The binder covers a mixed surface on its target, a NIPSNAP domain-containing protein from Bacteroidota: part of a β-sheet, together with neighbouring helices and loops. It is a minibinder of 65 residues. All structures here are generated by a model, and all effects on binding are predicted from them, not measured.

The target's sequence is: MKKLFTVITPLFLSAVLSAHPEEPILAVNTDVMWHTITVVDYKPGTENEAKLLIKKFETASEAAGSSSPVIYWFESGKYDLVITWKLTNGPADLQGKWSPDGASWWNALVSQEGSEEAASQLQADYNELIASSVTRVARKAK

The starting binder's sequence is: MLLETRRLQTADGRWQLVRELYEDDDGQRYYVSEMRFDRDRQDDDAWDEFDPDDYRPLLPFRPPR

Modelled complex:
């Protein structure tokens, strides 16, 4: 039997609820290999600059001892880049704005660039190169 | 089983997040999410507002933080 789903709520009532509702943090089976997969299309003519900025982000990951993403650069087609990131705790890493590795990466990037302002500007510069992107959650097949 | 879908966007419509809440046969619940950025997208009044920095693991090559 198929249940009726009421799709939400578009709503200005979100402003009445005002805060992100506290969602229960769900137990996640940690022996399942969850990842995010991000596909990026850069603005015309910006791919080489994007590669340079990504190298800076990867250097900070190495300094922090964080897991490195797996990156594929497409040689043809609409999209330029696929990045995958392992979710150590599965979908639970996506429930809030923090993950276990994010603080150490950020601190490493700040040290690398010399200040929080410089690190933030580097992220803004990278974001300006992007025409579109999509991030989805996936389980890696065993 | 899918229990709920939430559709969120930034004020300019350039960032969109779809969150789907699932429940498995044991009654455990988890979210599956899709975040999109499109520089040319315009806002859709049917979507609620959010801040992409509240969902950092879904940002393109932004660390989770």
């Amino acid at each position: 039997m198929k249940k009726l789903f009421t799709v939400i709520t578009p709503l200005f009532l979100s402003a009445v609820l005002s805060a992100h509702p506290e969602e229960p943090i769900l137990a996640v089976n940690t022996d399942v290999m969850w990842h995010t997969i991000t596909v990026v299309d850069y603005k015309p003519g910006t791919e080489n600059e994007a590669k340079l900025l990504i190298k800076k982000f990867e250097t900070a990951s190495e300094a922090a001892g964080s897991s490195s993403p797996v990156i594929y650069w497409f040689e043809s087609g609409k999209y330029d880049l696929v990045i995958t990131w392992k979710l150590t705790n599965g979908p639970a890493d996506l429930q809030g704005k923090w993950s276990p590795d994010g603080a150490s990466w950020w601190n490493a990037l700040v040290s690398q660039e010399g200040s929080e302002e410089a690190a933030s500007q580097l992220q803004a510069d990278y974001n300006e190169l992007i025409a579109s992107s999509v991030t989805r959650v996936a389980r890696k097949a065993k | 089983m899918l229990l709920e879908t939430r559709r969120l966007q930034t004020a300019d419509g350039r960032w969109q997040l779809v969150r789907e809440l699932y429940e498995d046969d044991d009654g455990q619940r988890y979210y599956v999410s899709e975040m999109r950025f499109d520089r040319d997208r315009q806002d859709d009044d049917a979507w609620d507002e959010f801040d992409p920095d509240d969902y950092r693991p879904l940002l393109p090559f932004r660390p989770p933080r």

Each design makes substitutions in the parent, the best binder so far, and is compared with it.

Does Leu59Pro reduce the binder's predicted affinity for the target? Yes, it reduces it greatly. Leu59 sits in a binder loop and only grazes the target's Thr135, yet with proline the binder cannot be placed reliably. So light a contact does not explain the loss; proline may distort the backbone here.

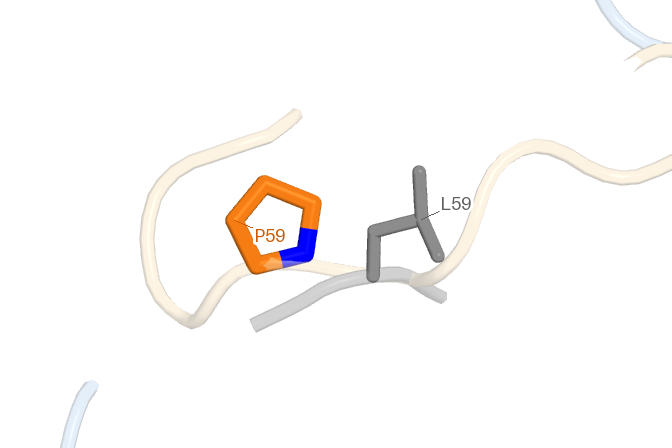
Leu59Pro is laid onto the parent's pose, with the old side chain gray and the new one orange; target residues, blue in close-ups, are too distant to be drawn here. Here and below, any dashes link polar atoms that lie close in one sampled model; some don't hold up in repeat predictions, and the text doesn't count them.

How does the design with Arg39Pro and Arg65Leu fare against the parent? It is predicted to fare worse. The binder's loop residue Arg39 forms a salt bridge with the target's Glu128 and hydrogen bonds to the backbone of Asn127, Ile130 and Ala131. Proline, lacking both charge and a backbone NH, keeps none of these, and the binder shifts. Terminal position 65 makes only glancing contact before or after, so Arg39Pro is the likelier cause, though it is not tested alone.

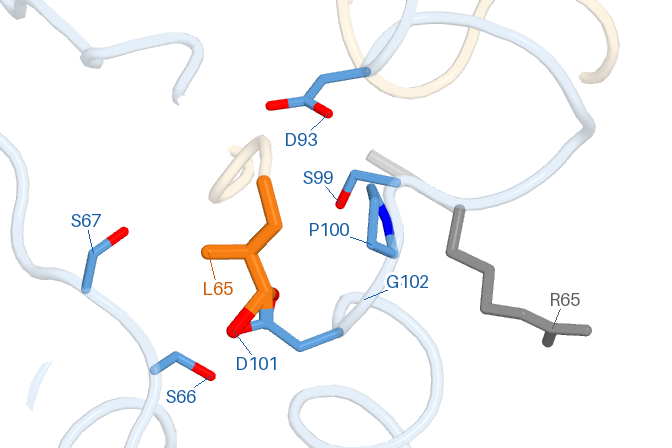
Arg65Leu is shown near the target's Asp93, Ser99 and Asp101, with the parent laid onto the new pose.

In terms of binding, is Leu58His an improvement or a regression? A regression, as modelled. The binder's loop residue Leu58 rests against the target's Leu94 and Thr135, and its backbone hydrogen-bonds to Thr135. Histidine keeps Leu94 but loses Thr135 as the binder moves. A flat, polar ring probably fits here less well than a branched, nonpolar side chain.

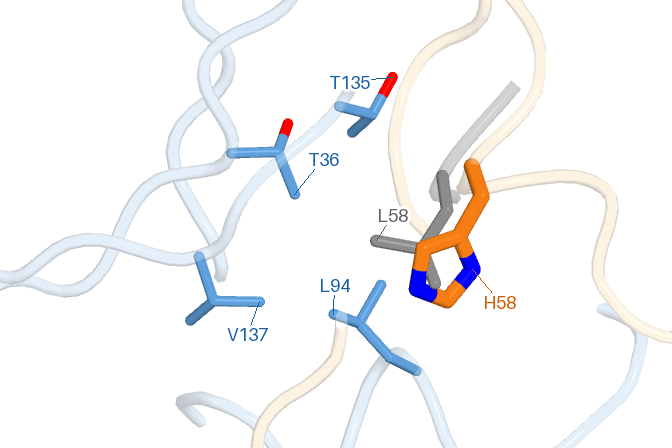
Leu58His is shown with the target's Thr36, Leu94, Thr135 and Val137.

Are Met1Asp and Met35Tyr together bad news for binding? Yes, the prediction is very bad news. The binder's Met1 has no lasting target contact, while Met35, in its third strand, pairs backbone to backbone with the target's Thr135. The new design finds no dependable binding position. A bulky tyrosine might disturb the strand pairing, but the two effects cannot be separated.

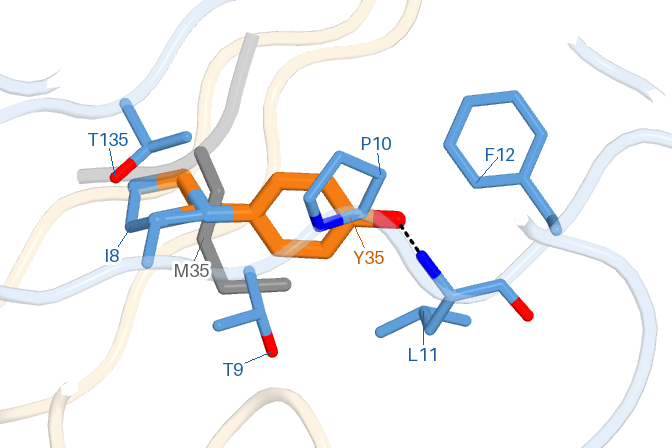
Met35Tyr is shown with the target's Ile8 to Phe12 and Thr135.

Does Phe37Val reduce the binder's affinity? Yes, it is expected to. Phe37, also in the binder's third strand, lies against the target's Ile130, Ala131 and Ser132 and shares a backbone hydrogen bond with Ser133. With valine, the binder's placement becomes uncertain. Valine suits strands but is probably too short to cover this patch.

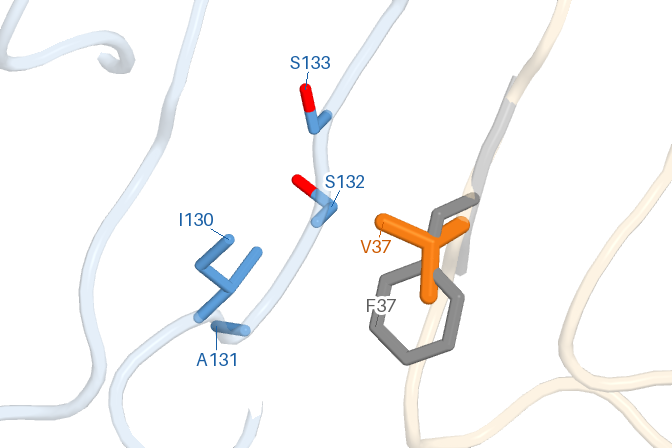
Phe37Val is shown with the target's Ile130 to Ser133.

How does Arg56Ala fare compared with the parent? It is predicted to fare better, and becomes the new parent. The binder's loop residue Arg56 brushes the target's Lys97, whereas alanine lightly meets Gly96. Some packing is lost elsewhere, so the contacts do not explain the gain. Removing a long, positive side chain from beside a lysine may relieve repulsion.

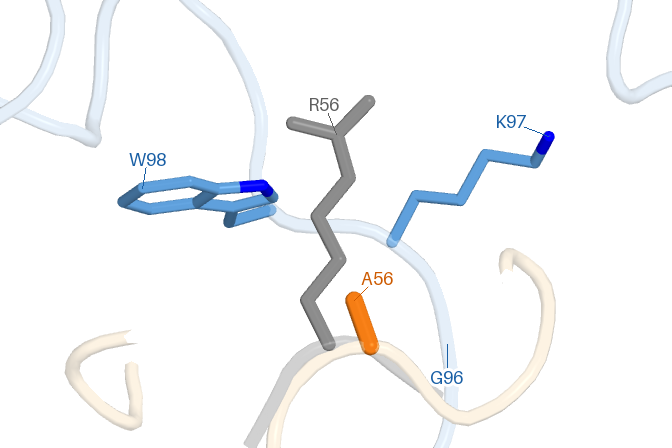
Arg56Ala is shown with the target's Gly96, Lys97 and Trp98.

Is Arg65Tyr an improvement or a regression? A large predicted regression. At the binder's tip, Arg65 skims the target's Asp93, Gln95, Trp98 and Ser99; with tyrosine, no convincing complex emerges. A positive charge near Asp93 may help, but such faint contacts leave the size of the loss unexplained.

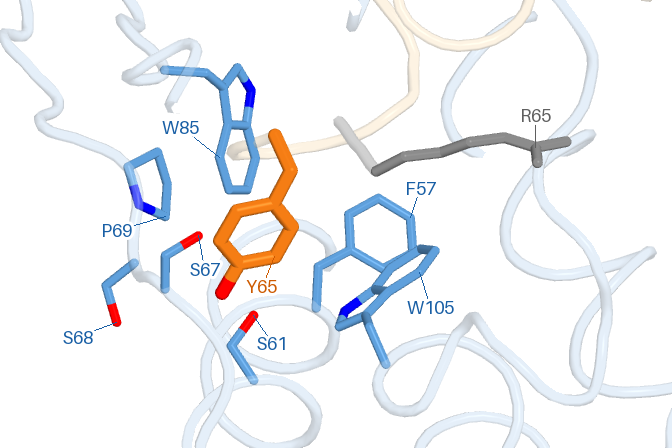
Arg65Tyr is laid onto the parent's pose, near the target's Phe57, Pro69, Trp85 and Trp105.

Is combining Pro57His with Pro64Gly bad news for binding? Yes, computed binding is weaker. In the binder's loop, His57 keeps proline's contact with the target's Leu94 and adds a hydrogen bond to its backbone. Gly64 gives up proline's packing against the target's Trp85 and Leu87. Both substitutions remove a rigid ring, and either could loosen the loop.

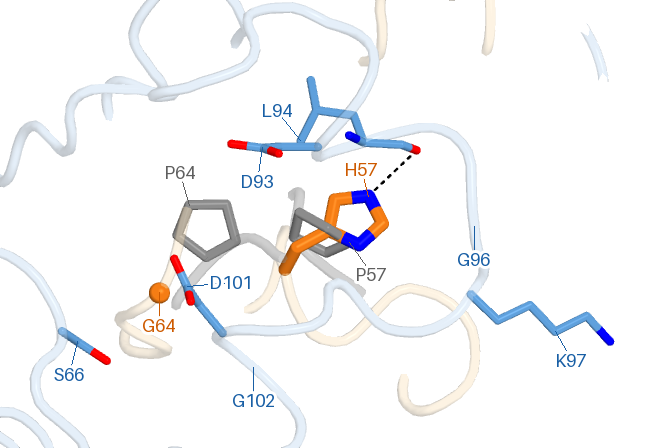
Pro57His and Pro64Gly are shown with target residues including Ser66, Leu94, Lys97 and Asp101.

Do Ser33Ala and Met35Leu reduce the binder's affinity? No, they are predicted to raise it, and both join Arg56Ala in the parent. In the binder's third strand, Ala33 loses serine's backbone hydrogen bond with the target's Val137, while Leu35 preserves the pairing with Thr135. The binder's Val32 now nestles against the target's Trp34 and Val137. A salt bridge forms between binder Asp51 and target Lys97, while that between binder Glu34 and target Arg136 disappears. The strand may settle more snugly, but neither substitution can be credited alone.

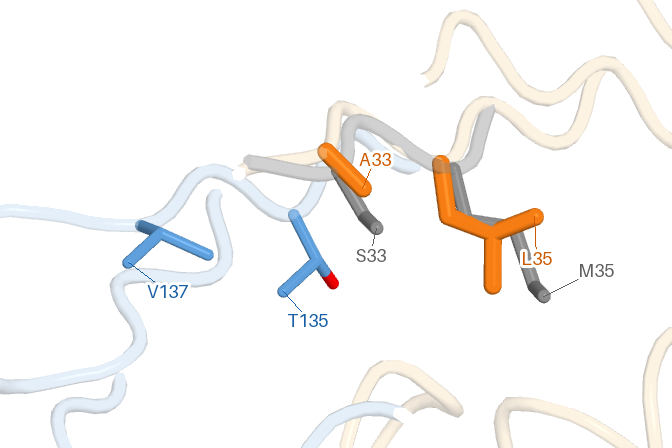
Ser33Ala and Met35Leu are shown with the target's Thr135 and Val137.

How does Pro57His alone fare against this parent? It fares far worse in the prediction. Histidine trades proline's nonpolar contact with the target's Leu94 for packing against Asp93 and hydrogen bonds to the backbone of Asp93 and Trp98. The binder shifts, its Asp51 loses the target's Lys97, and its Asp54 and Ala56 lose backbone hydrogen bonds with the target's Gly96. Proline probably holds the loop in a shape that supports its neighbours' contacts.

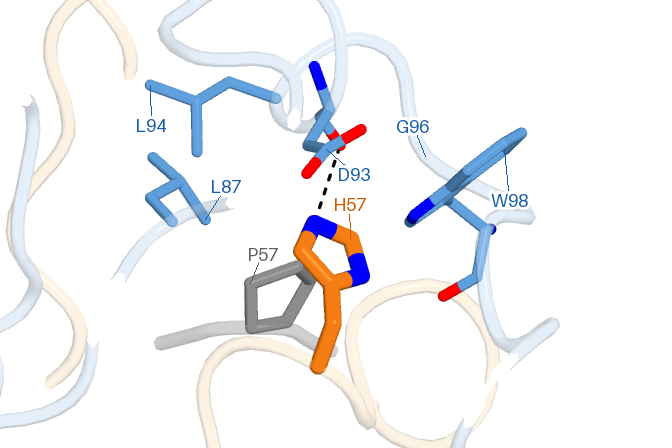
Pro57His is shown with the target's Leu87, Asp93, Leu94, Gly96 and Trp98.

For binding, is Tyr55Arg an improvement or a regression? A severe regression is predicted. The binder's loop residue Tyr55 both leans on and hydrogen-bonds to the target's Gln95. With arginine, no trustworthy arrangement is found. It may miss the ring's packing, and it brings positive charge toward the target loop carrying Lys97.

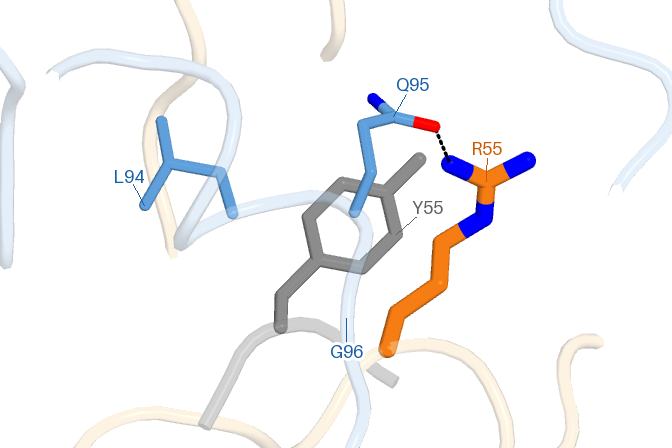
Tyr55Arg is shown with the target's Leu94, Gln95 and Gly96.

Are Asp53Ala and Pro57His bad news for the binder? Yes, they are expected to weaken binding. The binder's loop residue Asp53 lightly meets the target's Gly96 to Trp98, while alanine makes no stable contact. His57 leaves the target's Leu94 for Leu87, Asp93 and Ser99, and the binder's Asp51, Asp54 and Tyr55 lose contacts with the target loop. The setback is milder than with Pro57His alone, for no clear reason at position 53.

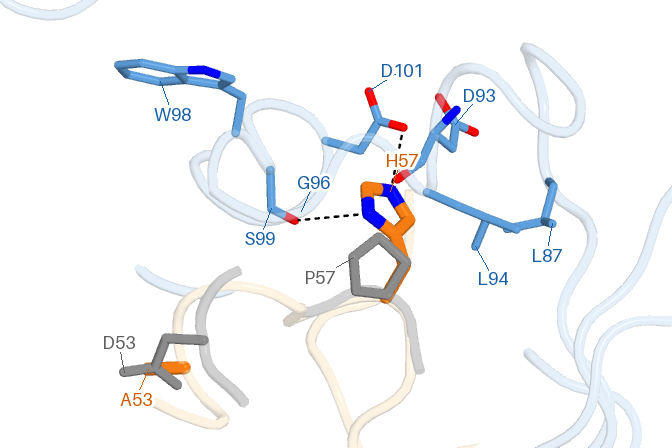
Asp53Ala and Pro57His are shown with target residues including Leu87, Asp93, Leu94 and Ser99.

Do Trp15Tyr and Pro64Gly reduce predicted affinity? No, they leave it about as it is, and the parent stays. Position 15, in the binder's second strand, has no persistent target contact with either side chain. Gly64 loses proline's packing against the target's Trp85, and the binder's Pro63 lets go of Trp85 and Trp105 on the target. New contacts, including binder Phe61 against target Tyr126, may compensate.

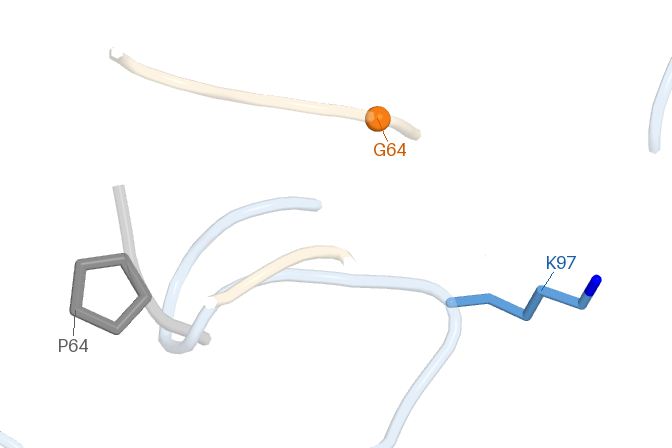
Pro64Gly is shown near the target's Lys97, with the parent laid onto the new pose.

How does Asp53Tyr compare with the parent? It is predicted to fare worse. Like aspartate, tyrosine stays at the fringe of the interface, just reaching the target's Trp98 and Asn127. Despite gains elsewhere, the binder's Val32, Asp51 and Asp54 lose contacts with the target's Val137, Lys97 and Gly96, respectively. Bulk may matter more than lost charge, since alanine here adds no evident penalty alongside Pro57His.

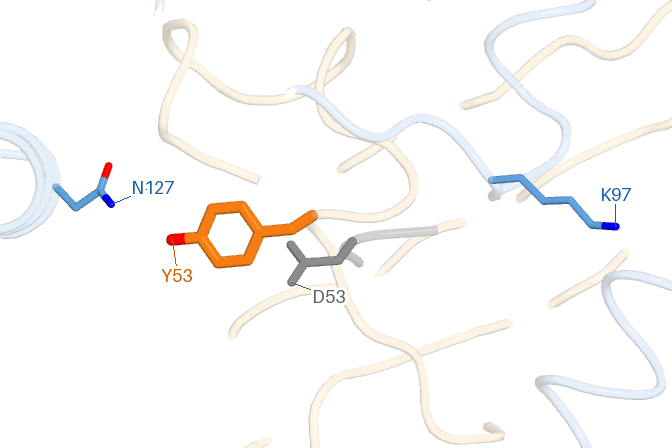
Asp53Tyr is shown with the target's Lys97 and Asn127.

Is Pro64Gly alone an improvement or a regression? Neither; its predicted binding is on par with the parent, which is kept. Binder positions 63 and 64 again release the target's Trp85, while the binder shifts and its Pro57 gains contact with the target's Trp98 and Ser99. The packing of these tail prolines appears replaceable.

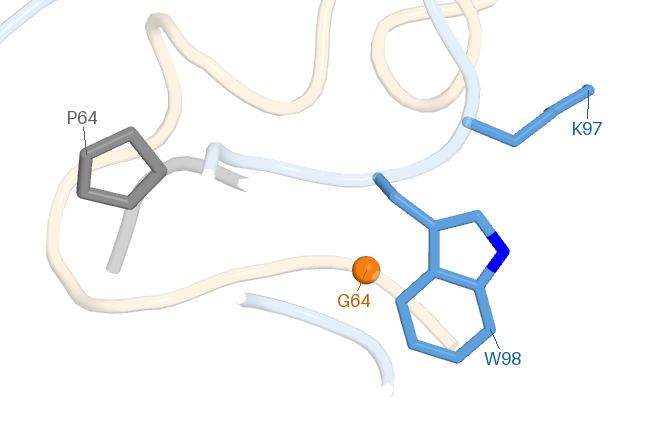
Pro64Gly is shown near the target's Lys97 and Trp98, with the parent laid onto the new pose.

Is Pro57His with Pro64Gly bad news in the present parent? Yes, modelled binding is far weaker. His57 moves from the target's Leu94 to Leu87 and Asp93, and Gly64 has no settled contact. The binder shifts, losing its Val32 packing and Asp51 salt bridge. The single substitutions point to histidine as the cause.

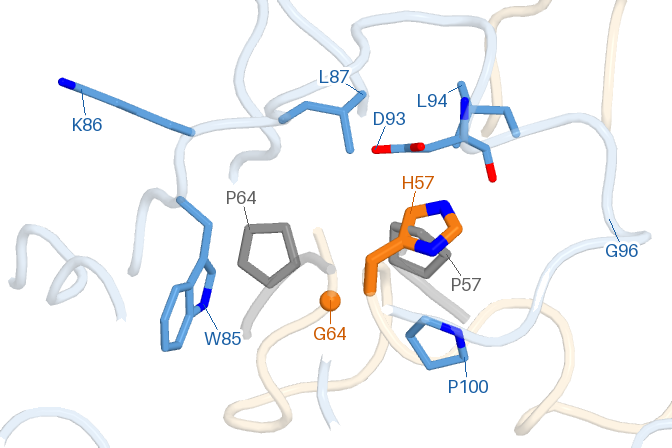
Pro57His and Pro64Gly are shown with target residues including Trp85, Leu87, Asp93 and Leu94.

Do Asp38Asn and Pro57His reduce the binder's affinity? Yes, the predicted drop is large. Position 38, in the binder's third strand, only grazes the target's Ala131 and Ser132 either way. His57 keeps the target's Leu94 and bonds to the Asp93 backbone, yet the binder's Asp51 and Asp54 again lose their links to the target's Lys97 and Gly96. Touching Leu94 seems insufficient without proline's shape.

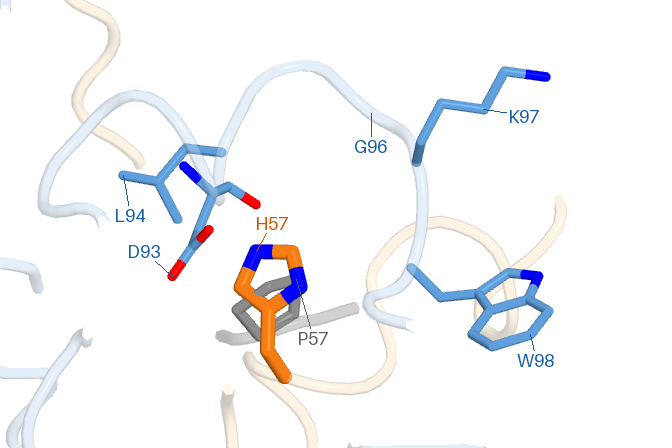
Pro57His is shown with the target's Asp93, Leu94, Gly96, Lys97 and Trp98.

The best design overall carries Ser33Ala, Met35Leu and Arg56Ala. It is predicted to bind far better than the starting binder, and its interface is modelled with confidence.

Its sequence is: MLLETRRLQTADGRWQLVRELYEDDDGQRYYVAELRFDRDRQDDDAWDEFDPDDYAPLLPFRPPR

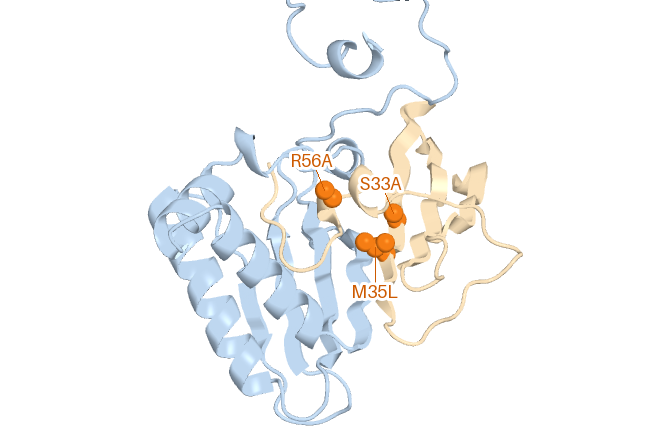
The whole final complex is shown with the target pale blue, the binder pale orange, and the side chains from Ser33Ala, Met35Leu and Arg56Ala as orange spheres.

What does this target want from a binder? The predictions favor a strand whose backbone pairs with the target's Ser133 and Thr135. Along that binder strand, they favor alanine at 33 together with leucine at 35, and a large aromatic ring at 37. Just beyond it, arginine at 39 reaches the target's Glu128 and nearby backbone.

Facing the target's Leu94 to Trp98, they favor a binder loop with tyrosine at 55, a small neutral residue at 56, proline at 57 and nonpolar leucine at 58. In the best model, the binder's acidic Asp51 and Asp54 pair with the target's Lys97, and the binder's Phe61, never substituted, sits among the target's Ile54, Phe57, Ile83 and Trp85.

Binder position 64 tolerates glycine. The predictions disfavor valine at 37, arginine at 55 or 56, histidine at 57 or 58, proline at 59, and tyrosine at 53 or 65. They also argue against gaining a local hydrogen bond at the expense of the contacts around it.